Target, a putative kinase from Allocatelliglobosispora scoriae: MMMKRPKLFLTVGLPCTGKTTAARRIEVEEEALRLTKDEWVKALYGHENPTSASDVIEGRLIQIGLRALELGNNVVIDYGLWGRDERSALRQAAADRGAAVELLYFELTPAEQRTRRDRRQAEAPHTTWPMSDEELAGWAAAIEIPTRGELDGSEPVDDPPAGFATWDEWREYRWPPSVEG

Starting design, a 71-residue minibinder: GDDDDDDDEVLEIIVRELLKNRNSEDSEAILAELFKVYIDYKFANPKSPEEFEKVLEKAKEEYREKKERRR

Backbone model:
């Protein structure tokens, strides 16, 4: 029996940049399990946004996604993944499981992003809380923009940061198994 | 230890249920209930993957009953 090589898709970008729309397309076209964290957080907590529980939820969804890769399924993780270390950890986890990785970076100008935010708020005001111009600007400053080599896979995965022997160990630190953990 | 192998079996069950319910109108609610069961598994200490499956089937039935009572 020959097994098809699974692929992990990572959508990277700020809110309101079209990354979830692309993740939904990948889900259909690649028959992939789609893990969009905002949908899960909303389903579990409703109108609240629990900061520390979000990290636990993200980590649990990653465990599910990696297991799906091990079972031969395509997966899309639609989180945002603003940090290079987060992307490196997932690139390494996929490689360890024999999966290919594709990063998709979604970028809009600040004006385009504000326009999409305003339209969403006007047309569907109950779907999320409002996002201020200051929040959008702060998030744009926080994202570590992927390099071309990261996006096309020519750049090797970084070594884990000092203090971590493996990316698996770093991943448990970043996404702890419990809120007290 | 030995609990790691049980976690892999539990995760496989979860993956199978998620793939089965992909694109369902109710998929978001079903997935949230499955995730609550997974969280309870890690904290409520079910002794085996078989016990987890029983908890999972109970959660699915409770969801169906809520849906029917909505009428």
């Amino acid at each position: 029996m020959m097994m098809k090589r699974p692929k992990l898709f990572l959508t990277v970008g700020l809110p309101c940049t079209g990354k979830t729309t692309a993740a939904r397309r990948i889900e259909v076209e690649e028959e992939a399990l789609r893990l969009t964290k905002d949908e899960w957080v909303k389903a579990l907590y409703g109108h609240e946004n629990p900061t520390s529980a979000s990290d636990v939820i993200e980590g649990r969804l990653i465990q599910i996604g990696l297991r799906a890769l091990e079972l031969g399924n395509n997966v899309v993780i639609d989180y945002g993944l603003w940090g290079r270390d987060e992307r490196s950890a997932l690139r390494q986890a996929a490689a360890d499981r024999g999966a290919a990785v594709e990063l998709l970076y979604f970028e809009l100008t600040p004006a385009e992003q504000r326009t999409r935010r305003d339209r969403r708020q006007a047309e569907a005001p109950h779907t999320t809380w409002p996002m201020s111009d200051e929040e959008l600007a702060g998030w744009a400053a926080a994202i570590e923009i992927p390099t071309r080599g990261e996006l096309d896979g020519s750049e090797p995965v970084d070594d884990p940061p000092a203090g971590f022997a493996t990316w698996d160990e770093w991943r448990e630190y970043r996404w702890p198994p419990s809120v007290e953990g | 230890g030995d609990d790691d192998d049980d976690d892999d079996e539990v995760l496989e069950i979860i993956v199978r249920e998620l793939l089965k319910n992909r694109n369902s109108e109710d998929s978001e609610a079903i997935l949230a209930e499955l995730f609550k069961v997974y969280i309870d598994y890690k904290f409520a200490n079910p002794k085996s993957p078989e016990e987890f499956e029983k908890v999972l089937e109970k959660a699915k039935e409770e969801y169906r009953e809520k849906k029917e009572r909505r009428r």

The site on the target was a largely helical patch of hydrophobic residues, including L33, W40, L44, I57, L61 and I64, bordered by charged side chains such as R60 and R67. The binder met it with helices 1 and 2. All structures and binding outcomes here were computed, not measured. Each variant was made from, and compared with, the best design so far, called the reference.

## Variant 1: positions 11 and 12

With L to M at position 11 and E to D at position 12, interaction with the target was predicted to be disfavoured. In the starting design, L11 lay against target Q63, I64 and R67, while E12 formed a salt bridge with R67 and touched target L71. The variant could not be placed reliably, so its contacts offered no explanation. Neither change was kept.

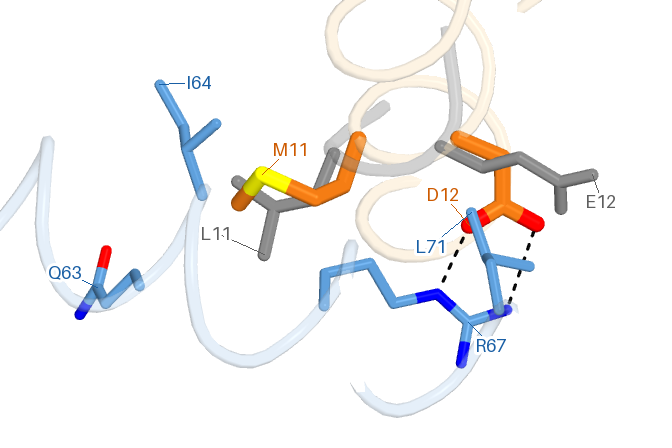
L to M at position 11 and E to D at position 12, with old side chains in gray, new ones in orange, and target Q63, I64, R67 and L71 in blue. In every panel, a dashed line is a polar contact in that particular model; the description keeps to bonds found in a majority of the models.

## Variant 2: position 42

After K to L at position 42, affinity was estimated to be far higher than that of the reference. The lysine had rested against target R60, bringing two positive charges together. Leucine kept the contact without the charge, which probably relieved repulsion while suiting the hydrocarbon stem of the arginine. Other contacts shifted too: binder E28 gained a salt bridge with target R24, and binder R16 replaced E12 and V15 against target L71. This variant became the reference.

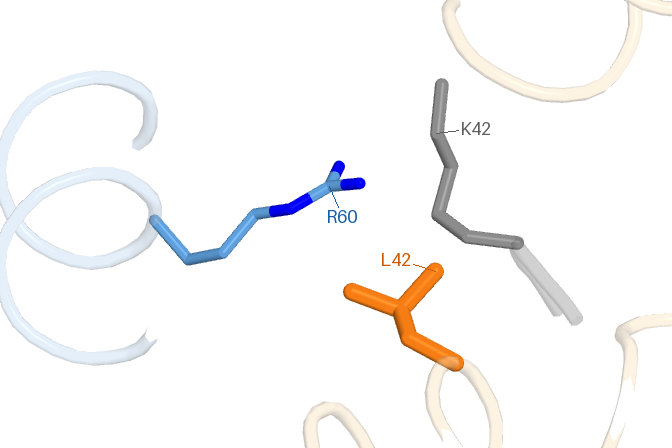
K to L at position 42, beside target R60.

## Variant 3: positions 12 and 15

According to the structural model, E to Q at position 12 with V to L at position 15 greatly decreased binding. E12 had paired with target R67, and V15 had nestled against target I64, R67 and A68. No dependable bound structure emerged. Glutamine cannot form a salt bridge and leucine needs more room than valine, so either could have been responsible. Both were discarded.

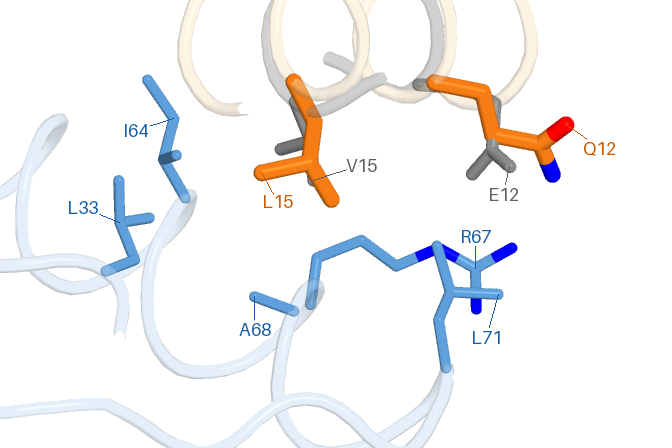
E to Q at position 12 and V to L at position 15, with target L33, I64, R67, A68 and L71.

## Variant 4: positions 12 and 22

E to D at position 12 with R to K at position 22 appeared beneficial to predicted binding. The shorter D12 preserved the salt bridge with target R67. Where R22 had hydrogen-bonded to target N73, K22 bonded to the backbone of target E31 and leaned on target L33. Both changes were carried forward, though neither could be credited alone. The tolerance of aspartate here hinted that methionine had been the trouble in variant 1, albeit in a different background.

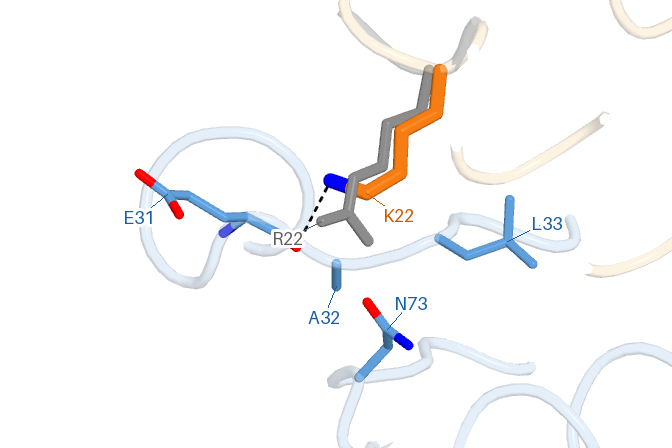
R to K at position 22, with target E31, A32, L33 and N73.

## Variant 5: positions 7 and 35

The complex carrying D to N at position 7 and F to Q at position 35 was predicted to bind less tightly than the reference. D7 had formed a salt bridge with target R60, whereas N7 found no lasting partner. F35 had spanned target W40, L44, I57, L61 and I64, of which Q35 retained only W40. Losing the charge pair, putting a polar amide on the hydrophobic patch, or both could explain the decline. The reference stood.

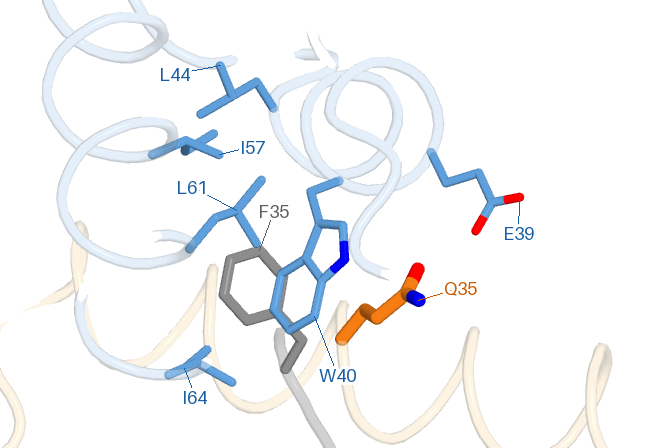
F to Q at position 35, with target E39, W40, L44, I57, L61 and I64.

## Variant 6: positions 15 and 16

What V to I at position 15 and R to M at position 16 did to modelled binding was weaken it sharply. I15 met the same target residues as valine: I64, R67 and A68. M16 removed a positive charge near target R67 but gave up the contact with target L71, and binder L19 came away from target L33. Crowding at position 15 or the lost packing may have outweighed any electrostatic relief. Neither change was retained.

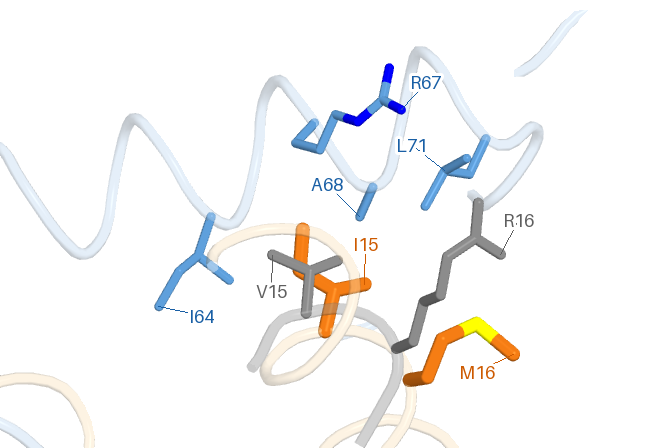
V to I at position 15 and R to M at position 16, with target I64, R67, A68 and L71.

## Variant 7: positions 15 and 18

Under V to A at position 15 and L to P at position 18, interaction was expected to be strongly disfavoured. V15 and L18 had both touched target I64, with L18 also reaching target W40. The variant's position on the target was uncertain. Alanine offers less packing surface, and proline within a helix removes a backbone hydrogen bond, so helix 1 may have lost both fit and shape. The pair was dropped.

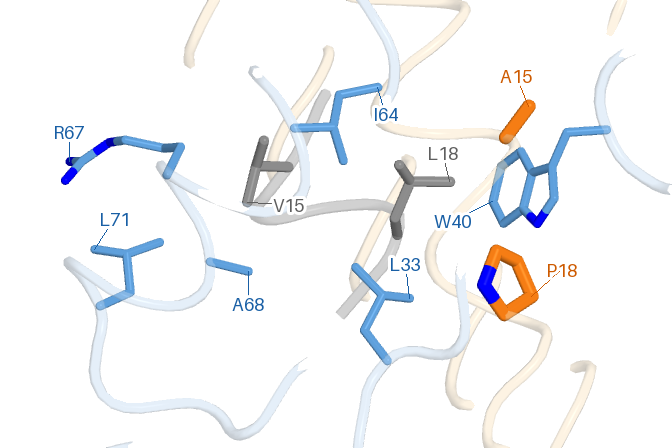
V to A at position 15 and L to P at position 18, laid onto the earlier design's pose, with target L33, W40, I64, R67, A68 and L71.

## Variant 8: positions 31 and 35

With L to I at position 31 and F to M at position 35, affinity was estimated to be close to that of the reference. I31 only grazed target W40, on which leucine had rested. M35 kept target W40 and I64 from the phenylalanine's wider footprint. Set beside variant 5, this suggested that hydrophobic character mattered more at position 35 than an aromatic ring, although both variants carried a second change. The reference was unchanged.

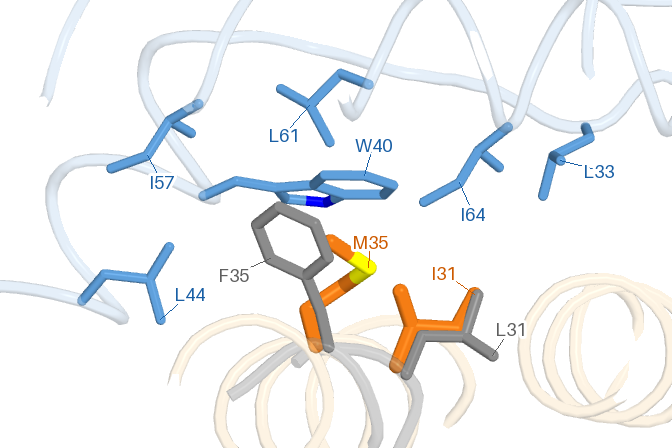
L to I at position 31 and F to M at position 35, with target L33, W40, L44, I57, L61 and I64.

## Variant 9: positions 11 and 43

In the model, L to Y at position 11 with F to A at position 43 decreased binding severely. L11 had fitted against target Q63, I64 and R67, and F43 had covered target A53, V56 and I57. The new contacts could not be assigned with confidence. Tyrosine may have been too bulky for the first spot, or alanine too small for the second. Both were set aside.

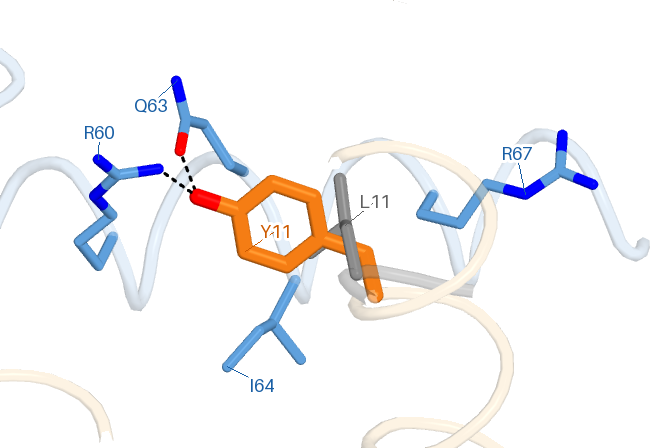
L to Y at position 11, with target R60, Q63, I64 and R67.

## Variant 10: positions 7 and 45

D to E at position 7 with N to G at position 45 appeared to help computed binding. E7 maintained the salt bridge with target R60, while loop position 45 had no stable target contact before or after. Binder L11 lost touch with target Q63. These contacts did not explain the gain, though a longer acid or a more flexible loop might have contributed. Both changes entered the reference.

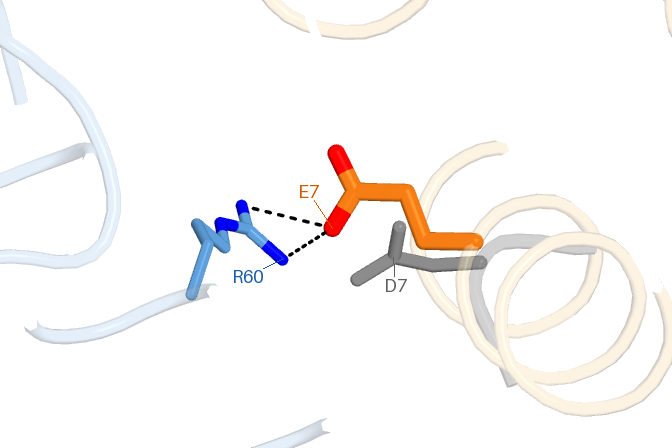
D to E at position 7, beside target R60.

## Variant 11: position 18

The complex with L to I at position 18 was predicted to bind about as tightly as the reference. The side chain stayed on target I64 but exchanged target W40 for L33. Binder L11 and L19 picked up target Q63 and L71, respectively. The two isomers seemed to offer comparable packing, and leucine was kept.

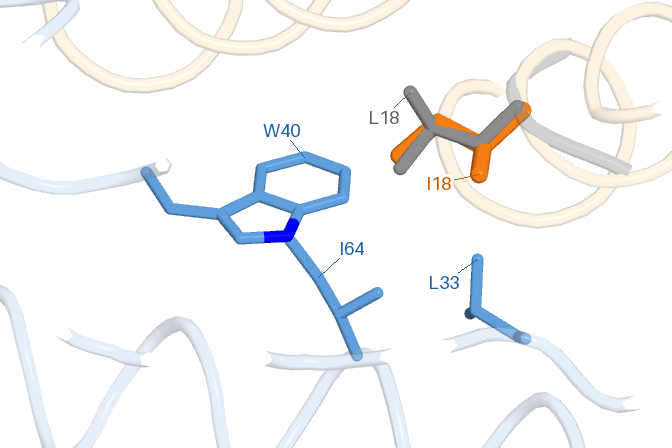
L to I at position 18, with target L33, W40 and I64.

## Variant 12: positions 5 and 27

What D to E at position 5 and S to G at position 27 did to predicted binding was leave it essentially as it was. Position 5 in helix 1 and position 27 in helix 2 made no persistent contact with the target in either form, which probably explained the indifference. Neither change was adopted.

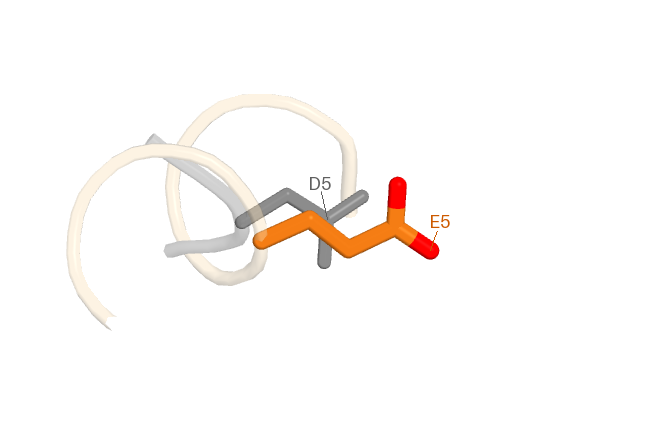
D to E at position 5, with no target residue close enough to draw.

## Variant 13: position 5

Under D to E at position 5 alone, interaction was expected to be largely unaffected. Again, neither acid engaged the target. This made it unlikely that variant 12 had concealed two opposing effects. The reference kept D5.

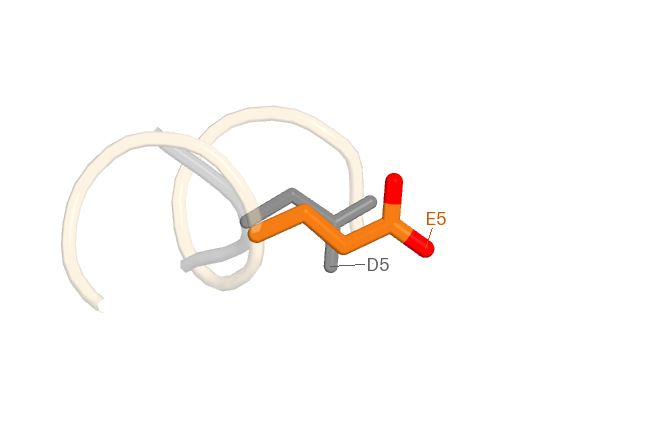
D to E at position 5 as a single change, with no target residue near enough to show.

## Variant 14: position 38

After Y to E at position 38, estimated affinity was far lower than that of the reference. Tyrosine had lain against target I64, whereas glutamate held no steady contact. Binder L18 also left I64 and binder R16 left target L71, although contacts formed elsewhere, including binder I14 with I64. Replacing a large ring with a charge beside the hydrophobic patch was the likely cost. Tyrosine stayed.

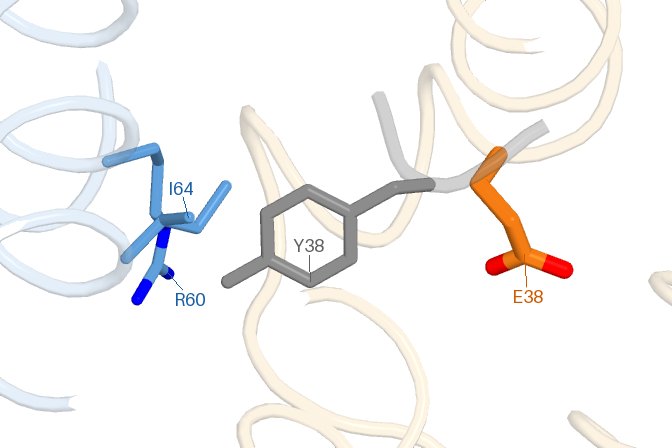
Y to E at position 38, with target R60 and I64.

## Variant 15: positions 32 and 46

According to the structural model, A to P at position 32 with P to G at position 46 increased binding. A32 had only brushed target A43, and P32 lightly touched target E39, W40 and A43. Loop position 46 had no steady partner in either form. Binder I14 and I39 gained contacts with target I64 and R60, respectively, and binder E28 no longer sat near the like charge of target E39. A small repositioning of helix 2, caused by either change, might account for this. Both were kept.

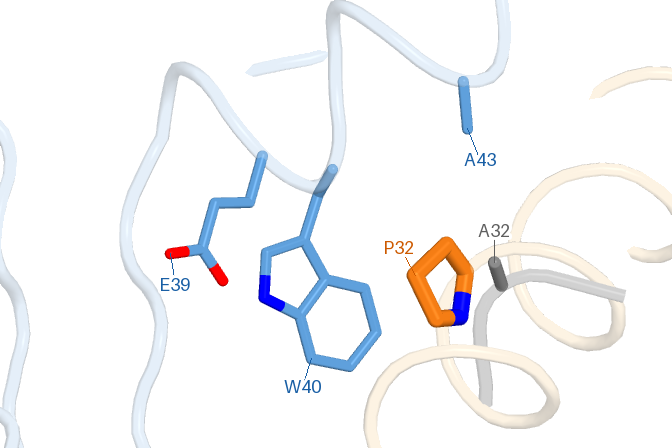
A to P at position 32, with target E39, W40 and A43.

## The final design and what the target wants

Variant 15 was the best overall, predicted to bind far better than the starting design. It carried the new residues E7, D12, K22, P32, L42, G45 and G46.

Final sequence: GDDDDDEDEVLDIIVRELLKNKNSEDSEAILPELFKVYIDYLFAGGKSPEEFEKVLEKAKEEYREKKERRR

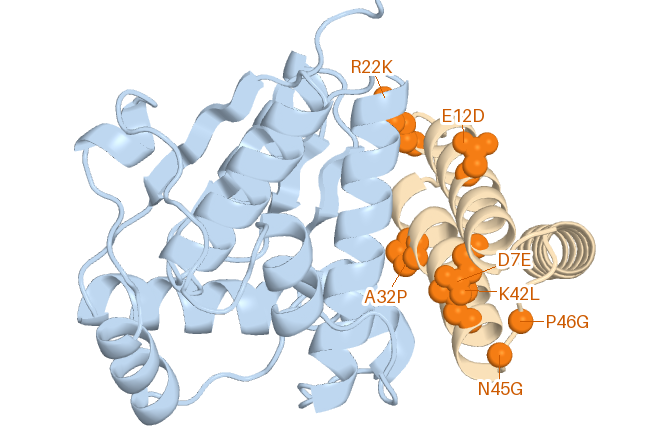
The whole final complex, with the target in pale blue, the binder in pale orange and side chains that differ from the start as orange spheres.

The predictions favoured a hydrophobic binder face over target W40 and I64 and their neighbours. Helix 1 supplied L11, I14, V15, L18 and L19, and helix 2 supplied L31, F35, Y38, I39 and F43. Isoleucine was tolerated at position 18, as was isoleucine at 31 together with methionine at 35. Leucine at 11 and valine at 15 seemed best left alone, since every variant altering them fared worse, though always with a second change.

At the rim, the favoured designs had an acid at binder position 12 for target R67, an acid at 7 near target R60, and a lysine at 22 reaching the backbone of target E31. The clearest single gain came from an uncharged, hydrophobic leucine at position 42 against R60.

The predictions argued most directly against a positive charge at position 42 and an acid in place of the ring at 38. Paired changes also cast doubt on a polar residue at 35, a very small one at 43 and proline at 18, even though proline was accommodated at 32.